Interviewer: A tyrosine on a target strand sits at the heart of this site, on a calcineurin-like phosphoesterase domain-containing protein from Actinomycetes.

The target is: MKPANARIAQISDLHFGHNVQAVVDTLLVELRDVAATTIAVCGDLTQTAGEAEFRAARAFLDELPAPALVVPGNHDLPGLRLWSRFTRPWRRWRQHIGTDPHGTATHTADGLIVVGVNTARQWGSRADWSRGRINAGQVSAILEAFDKAPEDDLRVLVAHHPFLLTRSAGNRGLVGRSDVALRQLHGRADLLLGGHLHMAYSGVADGLVVAQCGTAVSDRLKGEPNSYNLIEADGDQLTISTRRWTGDRFDTHQRTVYARDGHTWSTV

The starting minibinder is: MEELRRLLEELDESEDDGARKEYRYEKSPDEIFNVSLRKSRSMGNLYLNISIRRIDGDEVHKYPLTMSLSVDNLFEFLKYIFSQ

In silico complex, binder last:
């Protein structure tokens, strides 16, 4: 059975507290107009993990026009100087977003399985914080979820931090080695969605399609306009379109097509 | 790294639809990044095909990526990659 036609909207780095409301309002219309069937929210819902910011993020999530899978980012933890960082760092996330930050989240639809993993670091320096981590238990949980899905389902992993950018092969002692995770995912996952860098790009790493998106609605720009990615699955093809803010709407800025043989992808 | 920025600026300013630049970053004797940058066209827009070859001892890993970023963001992206 071929996978169903999925239309995944990848949004990220929302940074409520620094959101641009006109962009928020337009994005909600945009997501309805493109008929997104699943929404992946790739972390950093808040700017400082503030109470009002989480309430705004919750309200936004409630208005989304399709089921959403949400993972936390590093800004969804209290800052390193706050007591709450070291006592109950995920309290507001649990209260307002409602998911278990220590588990894996799973969303299934016809022809599609989406698994979310928390790569945000609770401990460590700010430099280590920005790199994220993934451990063997998380990888095992991801693979178990994918193994339960129908063979031809599109297998999507959502994480805030990019994997392909983080490791050399020779460093065996570090927790959260993304190169090890990528090798274990080879042939067993199709698509890895992330954020964090505020930069939109896609490509192939070890047969896995990787896509990073920019900031969907915040003024936290890195010289590029706000954007999100629209990902369209059609049989053995994925089309990734970066939808870029023009000042009054979102338009396609770039489109890249990928094709698979089994669960191994390449650029067309 | 200032040479990398210059290369990116030269590529960005080129009107040649097949313009290509190569950059080699040696993090250590056993860890080398070879970056190939080529202008390309899709949907009437120009973008970069980036092929990063990461050499780690005897292993060679290739990361063909497609992006359309400003020179500043391409520079920051590559700096980030080399730091990994």
């Amino acid at each position: 059975m071929k996978p169903a036609n999925a239309r995944i909207a990848q949004i990220s780095d929302l940074h409520f507290g620094h959101n641009v409301q006109a962009v928020v309002d337009t994005l909600l219309v945009e997501l309805r107009d493109v008929a997104a069937t699943t929404i992946a929210v790739c972390g950093d819902l808040t700017q400082t993990a503030g109470e009002a910011e989480f309430r705004a993020a919750r309200a936004f999530l409630d208005e989304l026009p399709a089921p959403a899978l949400v993972v936390p980012g590093n800004h969804d933890l209290p800052g390193l100087r706050l007591w709450s960082r070291f006592t109950r760092p995920w309290r507001r996330w649990r209260q307002h977003i409602g998911t278990d930050p220590h588990g894996t989240a799973t969303h299934t639809a016809d022809g599609l399985i989406v698994v979310g993993v928390n790569t945000a670091r609770q401990w460590g320096s700010r430099a280590d914080w920005s790199r994220g981590r993934i451990n063997a238990g998380q990888v095992s949980a991801i693979l178990e979820a994918f193994d339960k899905a129908p063979e031809d389902d599109l297998r999507v992993l959502v994480a805030h931090h990019p994997f392909l950018l983080t490791r050399s092969a020779g460093n065996r002692g570090l927790v959260g080695r993304s190169d090890v995770a990528l090798r274990q995912l080879h042939g067993r996952a199709d698509l890895l969605l992330g954020g964090h860098l505020h930069m939109a790009y896609s490509g192939v790493a070890d047969g896995l399609v990787v896509a990073q998106c920019g900031t969907a609605v915040s003024d936290r720009l890195k010289g590029e306009p706000n954007s999100y990615n629209l990902i369209e699955a059609d049989g053995d093809q994925l089309t990734i379109s970066t939808r870029r803010w023009t000042g009054d709407r979102f338009d396609t800025h770039q489109r890249t097509v990928y094709a698979r043989d089994g669960h191994t992808w390449s650029t067309v | 790294m200032e040479e990398l920025r210059r290369l990116l600026e030269e590529l960005d300013e080129s009107e040649d639809d097949g313009a290509r630049k190569e950059y080699r970053y040696e993090k250590s004797p056993d860890e080398i990044f070879n970056v190939s940058l080529r202008k390309s066209r899709s949907m009437g827009n120009l973008y970069l095909n980036i092929s990063i070859r990461r050499i780690d001892g005897d292993e060679v890993h290739k990361y063909p990526l497609t992006m359309s970023l400003s020179v500043d963001n391409l520079f920051e992206f590559l700096k980030y990659i080399f730091s990994q």

How do they meet?

Designer: That tyrosine, Tyr201, touches the binder's Leu65, Met67 and Phe77. The binder's fourth strand pairs with target Ser202 and Val204, and its second helix covers nearby loops. All structures and binding effects here come from evaluating computer models, with nothing measured. The binder has 84 residues, so every higher number belongs to the target.

Interviewer: What comes of glutamine in place of Glu31 and phenylalanine in place of Tyr63?

Designer: Computed binding goes down. Glu31, on the second strand, has no steady contact, while Tyr63, on the fourth, rests against Leu164 and Ala205. Its hydroxyl may matter, but the mutant cannot be placed reliably, and either change could be responsible.

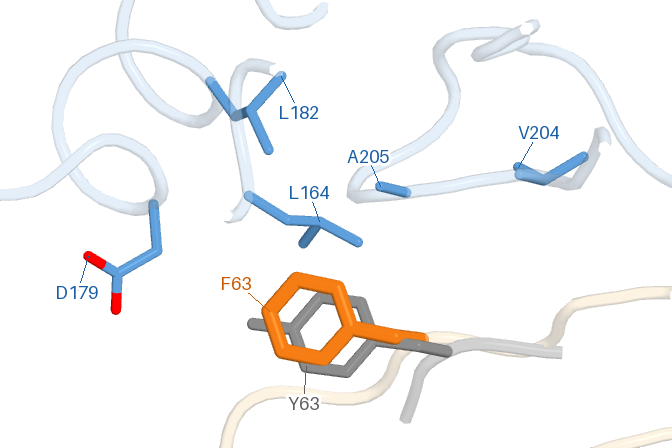
Phenylalanine in place of Tyr63 near Leu164 and Ala205, with the old side chain gray, the new one orange and target residues blue. Only one of the repeated predictions is pictured each time, with dashes for its possible hydrogen bonds; a bond that most other predictions lack is treated as absent in the text.

Interviewer: And leucine in place of Tyr63, alanine in place of Ser68 and tyrosine in place of Phe77?

Designer: That mutant scores far below the start, and its pose is uncertain. Alanine lacks the hydroxyl that Ser68 offers His253, leucine removes a ring beside Leu164, and tyrosine adds a polar group near Tyr201. Any of these could contribute.

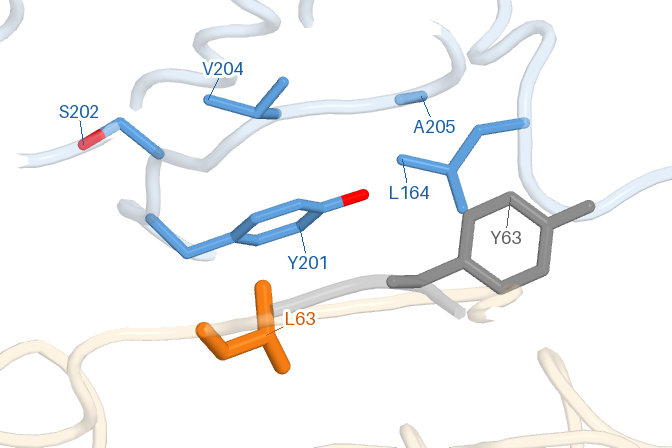
Leucine in place of Tyr63, overlaid on the earlier pose near Leu164 and Ala205.

Interviewer: What about asparagine in place of Pro64?

Designer: Computed binding goes up, making this the incumbent, the design that further changes build on. Position 64 stops packing on Val204 but keeps its backbone hydrogen bond there, and Lys62 now pairs with Asp206. Proline lacks an amide hydrogen and constrains the backbone, so removing it probably lets the strand pairing extend. That apparently outweighs the hydrogen bonds lost at Ser68 and Ser70.

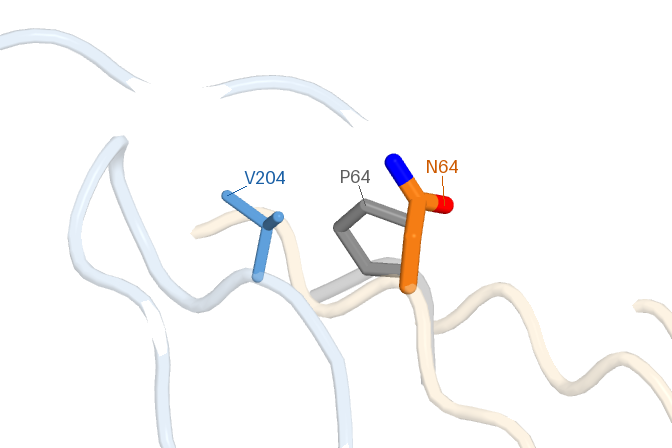
Asparagine in place of Pro64, beside Val204.

Interviewer: How does serine in place of Thr66 fare?

Designer: It is expected to hurt badly. The backbone still pairs with Ser202 and gains a hydrogen bond to Gln254, but the binder shifts. Its third strand loses the contacts of Asn45 with His253, Tyr47 with Gln254 and Asp56 with Arg167. Threonine's branched side chain favors strands and may steady this particular design.

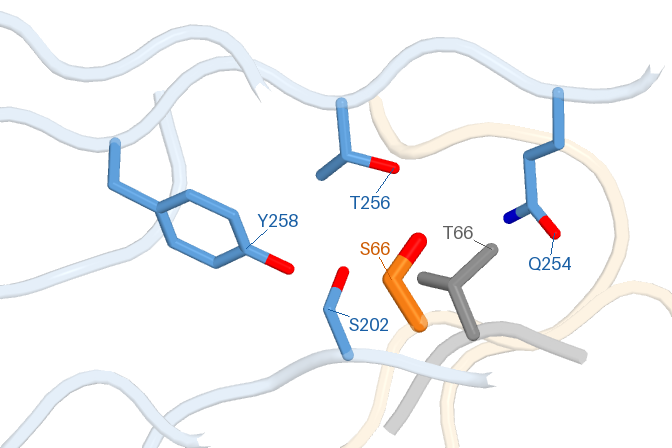
Serine in place of Thr66, near Ser202 and Gln254.

Interviewer: Suppose we have valine in place of His61 and histidine in place of Tyr80?

Designer: Computed binding drops steeply, and no dependable pose emerges. Valine cannot reproduce the side-chain hydrogen bond from His61 to Asp206. On the helix, histidine offers Pro162 and Leu197 a smaller, more polar ring. Both losses are plausible causes.

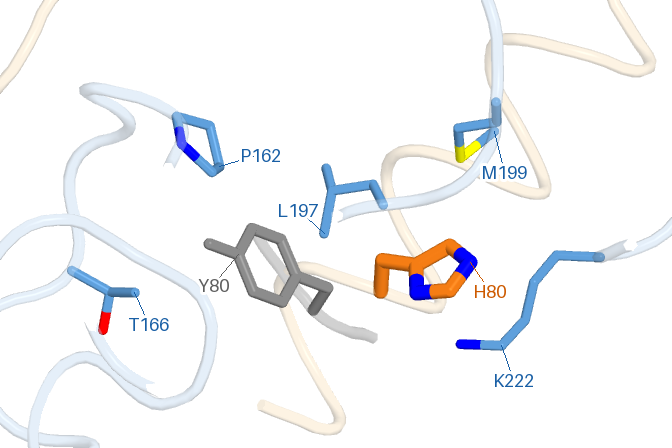
Histidine in place of Tyr80, near Pro162 and Leu197.

Interviewer: And asparagine in place of Glu59, with glutamine in place of Ile81?

Designer: This scores below the incumbent. Position 59 gives up a faint contact with Arg183. Gln81 packs against Leu164 and Leu165, where isoleucine only grazes Leu165. However, the Asp56 salt bridge to Arg167 and Phe77's contact with Leu197 disappear, perhaps outweighing that gain.

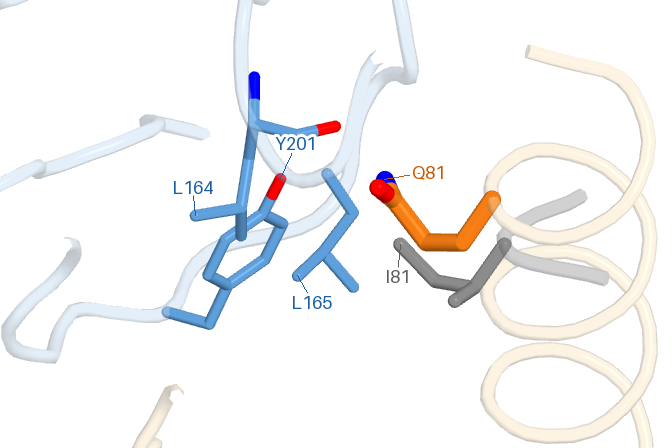
Glutamine in place of Ile81, near Leu164 and Leu165.

Interviewer: What of glutamate in place of Arg54, phenylalanine in place of Asn64 and glutamate in place of Gln84?

Designer: Together they are expected to hurt greatly. Glu54, on the third strand, settles against Thr166, which arginine only brushes, and Phe64 keeps the Val204 pairing while reaching Thr267. But the binder's terminal residue lets go of Thr166, and Phe77 leaves Leu197. The added negative charge may be unwelcome, though no change is isolated.

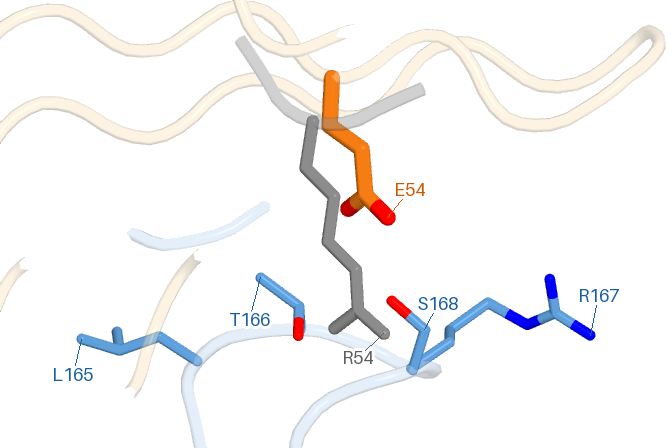
Glutamate in place of Arg54, near Thr166 and Arg167.

Interviewer: How about serine in place of Thr66 with valine in place of Ser70?

Designer: Computed binding goes up sharply, and this becomes the incumbent. Ser66 keeps the Ser202 pairing and hydrogen-bonds to Gln254 through its side chain, while Ser68 regains its bond to His253. Val70, in a loop, just brushes Gly223 and Glu224, where serine has no steady contact.

Since Ser66 alone does badly in the same background, valine makes the difference here. Its light contacts hardly explain so large a gain; perhaps it settles the loop in a way that suits Ser66.

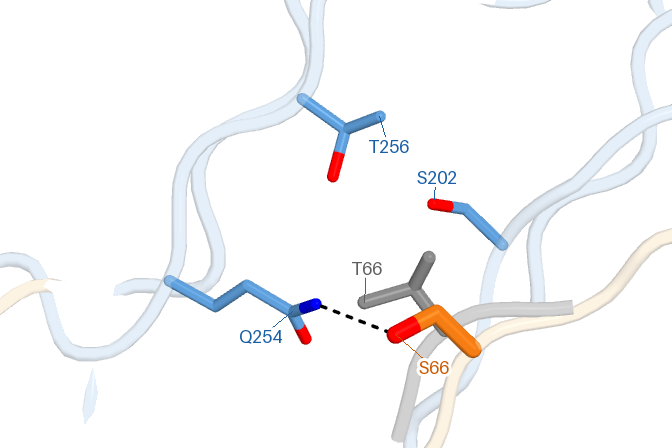
Serine in place of Thr66, with Ser202, Gln254 and Thr256.

Interviewer: What happens with aspartate in place of Glu31, phenylalanine in place of Tyr47 and phenylalanine in place of Leu65?

Designer: The mutant scores above the incumbent and replaces it. Position 31 loses a salt bridge that it has by now with Arg167. Phe47 still lies against His253 and Gln254, without tyrosine's hydrogen bond. Phe65 keeps the Tyr201 contact but not Gly203, and Gln84 gains a bond to Leu164's backbone. Aromatic packing on Tyr201 could explain the gain, but the three changes share the credit.

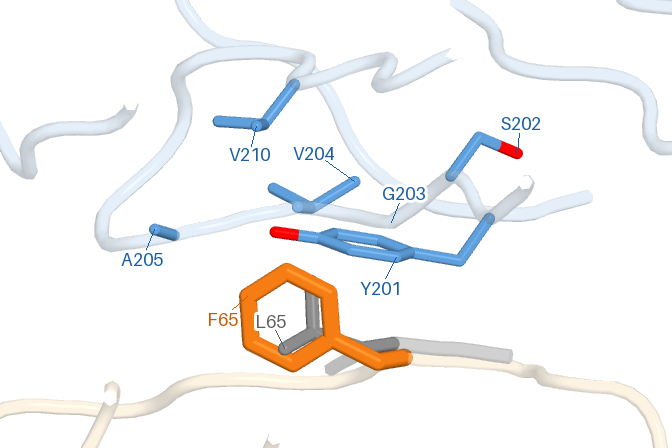
Phenylalanine in place of Leu65, near Tyr201 and Gly203.

Interviewer: And tyrosine in place of Glu59, with asparagine in place of Phe65?

Designer: Computed binding goes far down, leaving the binder's placement unclear. Glu59 has no steady partner, so suspicion falls on putting a small polar amide against Tyr201, though that remains an inference.

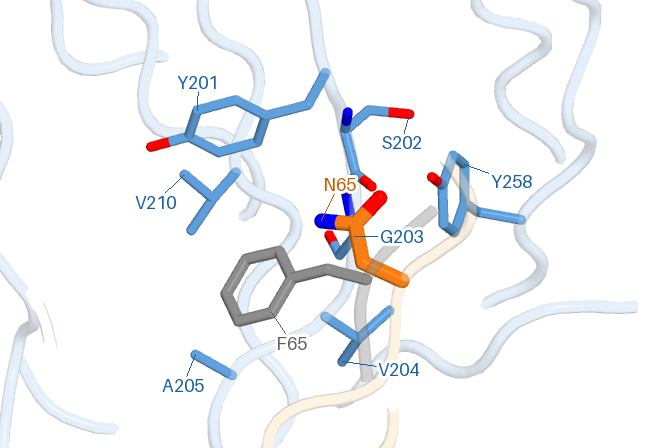
Asparagine in place of Phe65, overlaid on the earlier pose near Tyr201.

Interviewer: What about tyrosine in place of His61 and threonine in place of Met67?

Designer: That pair scores far below the incumbent. Tyr61 loses histidine's hold on Asp206, and Thr67 trades packing on Tyr201 for a hydrogen bond to Ser202's backbone. The Glu76 salt bridge to Lys222 and the Gln84 bond to Leu164 also vanish. The new polar contact seems poor compensation.

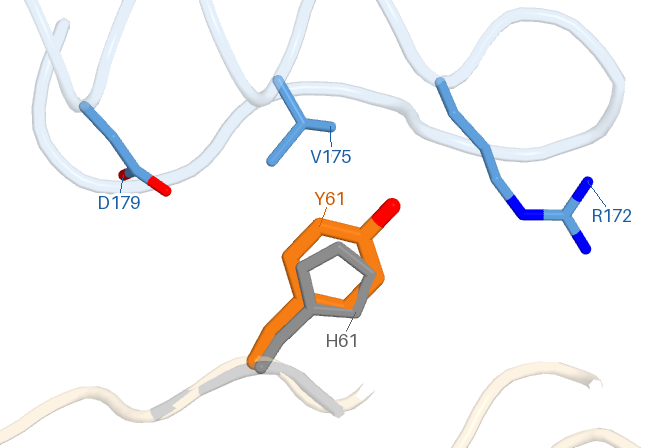
Tyrosine in place of His61 near Arg172, Val175 and Asp179, with the old binder overlaid on the new pose.

Interviewer: And phenylalanine in place of both Asn73 and Gln84?

Designer: That is expected to hurt severely, and the model settles on no trustworthy arrangement. In the incumbent, Asn73 on the helix hydrogen-bonds to Lys222's backbone, and Gln84 to Leu164's. Phenylalanine's side chain can do neither, which may loosen both ends of the helix.

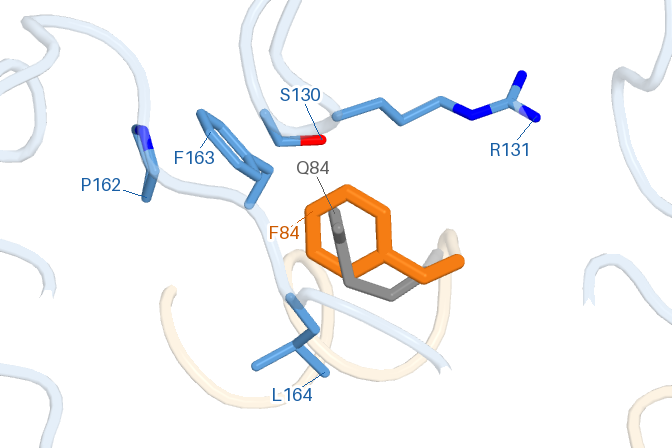
Phenylalanine in place of Gln84, overlaid on the earlier pose near Arg131 and Leu164.

Interviewer: What do glutamate in place of Asp56 and glutamine in place of Glu59 do?

Designer: They send computed binding far down. Neither original strand residue has a steady contact in the incumbent, whereas Glu56 forms a salt bridge with Arg177 and Gln59 grazes Arg183. Elsewhere, Glu76 loses Lys222, and Gln84 moves from Leu164 to Leu165. Those losses may matter, but the local contacts don't explain the drop.

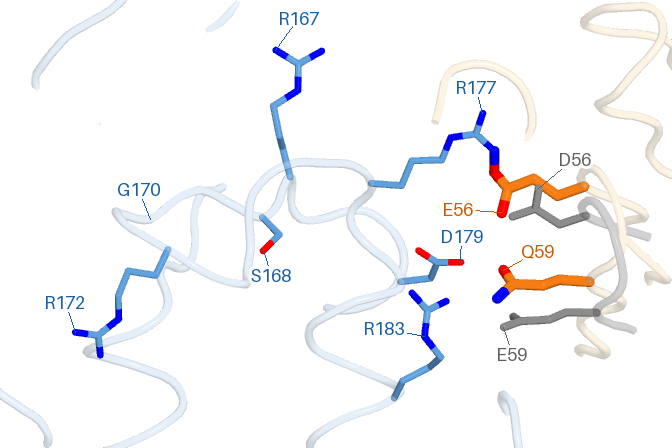
Glutamate in place of Asp56 and glutamine in place of Glu59, near Arg177 and Arg183.

Interviewer: How about threonine in place of Asp30, glutamine in place of Glu59 and lysine in place of Phe65?

Designer: This mutant scores far below the incumbent and has no reliable docking. Asp30, in a loop, only skims Asn171, and Glu59 has no lasting contact. Lysine puts a charge where a ring meets Tyr201, a plausible cost, although Gln59 also appears in the previous mutant.

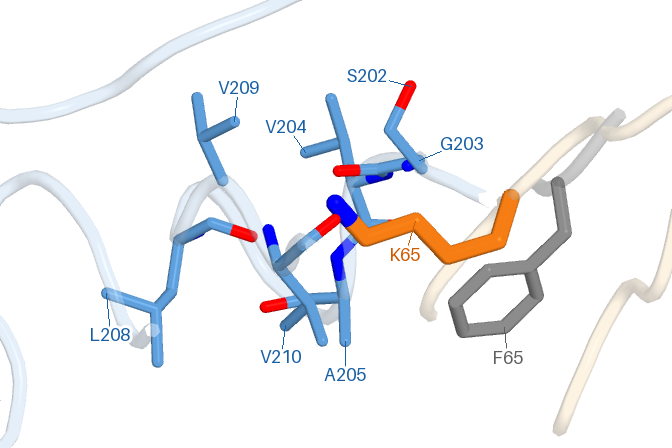
Lysine in place of Phe65, overlaid on the earlier pose near Gly203 and Val210.

Interviewer: And arginine in place of Tyr63, serine in place of Val70 and phenylalanine in place of Gln84?

Designer: Computed binding goes down. Arg63 keeps Ala205 and forms a salt bridge with Asp206, but leaves Leu164, while His61 loses its own bond to Asp206. Ser70 gives up a light touch on Gly223. Phe84 packs against Arg131 and Leu164 without glutamine's hydrogen bond. The new contacts seem to come at the expense of existing ones.

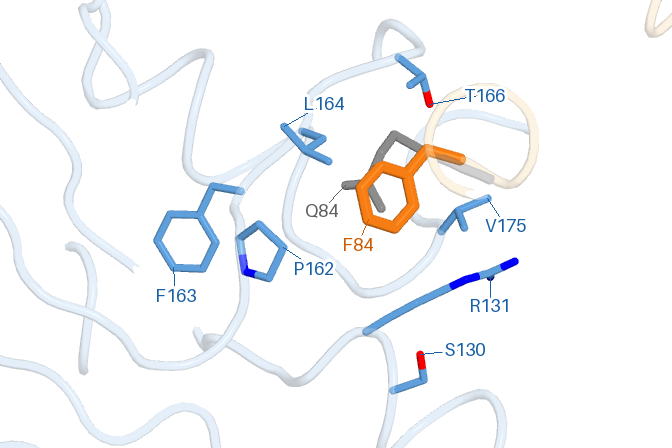
Phenylalanine in place of Gln84, near Arg131 and Leu164.

Interviewer: What about phenylalanine in place of Met67?

Designer: It is expected to hurt a great deal. The ring touches Ser202 and Gly203 as well as Tyr201, but the binder shifts, separating Glu76 from Lys222 and Gln84 from Leu164. Flexible methionine probably fits where a rigid ring forces a rearrangement.

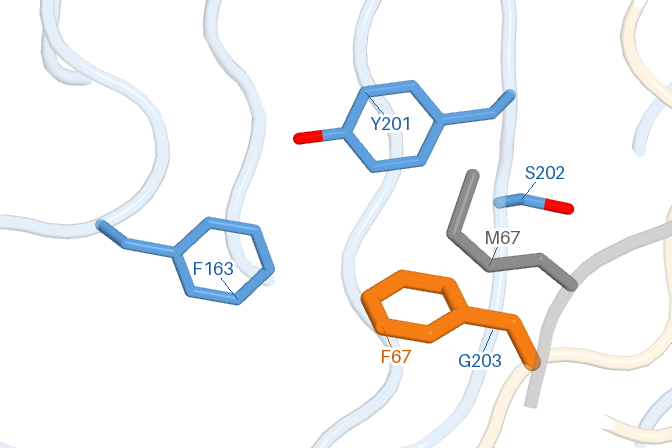
Phenylalanine in place of Met67 near Tyr201, Ser202 and Gly203, with the old binder overlaid on the new pose.

Interviewer: And methionine in place of Asn64, with threonine in place of Phe65?

Designer: Computed binding falls a long way, and the pose is in doubt. Methionine could in principle keep the backbone pairing with Val204, so the likelier cost is threonine covering too little of Tyr201. The two changes are not separated, however.

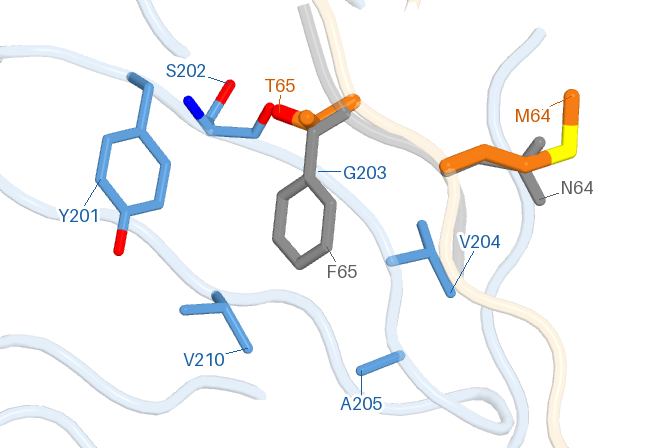
Threonine in place of Phe65 and methionine in place of Asn64, overlaid on the earlier pose near Tyr201 and Val204.

Interviewer: Which design comes out best?

Designer: The one carrying Asp31, Phe47, Asn64, Phe65, Ser66 and Val70. It scores far above the start, with a confidently predicted interface.

Its sequence is: MEELRRLLEELDESEDDGARKEYRYEKSPDDIFNVSLRKSRSMGNLFLNISIRRIDGDEVHKYNFSMSLVVDNLFEFLKYIFSQ

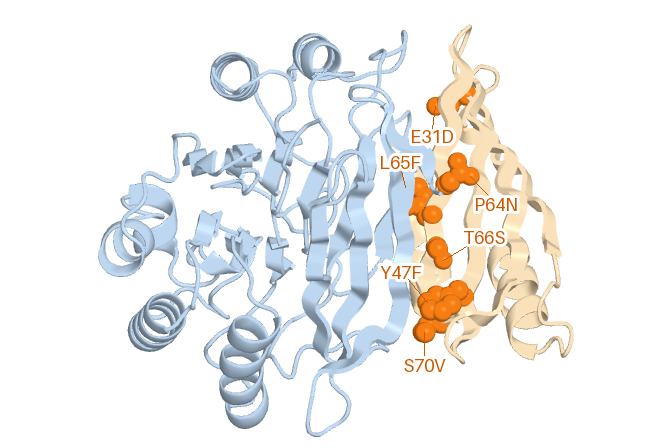
The final complex, with the target pale blue, the binder pale orange and side chains that differ from the start as orange spheres.

Interviewer: So what does this target want from a binder?

Designer: The predictions favor a strand whose backbone at 62, 64 and 66 pairs with target Asp206, Val204 and Ser202, with asparagine preferred to proline at 64. Around Tyr201 they favor hydrophobic cover: phenylalanine at 65 and 77, and flexible methionine at 67. The best design also sets aromatic rings at 47, 63 and 80 against neighboring surfaces. Its polar anchors include His61 to Asp206, Ser68 to Arg244 and His253, Asn73 and Glu76 to Lys222, and Gln84 to Leu164's backbone.

Serine at 66 is favored only alongside valine at 70. The predictions argue against phenylalanine at 67 and, on the evidence of combined changes, against polar or charged residues at 65 and against trading the polar anchors for hydrophobic side chains.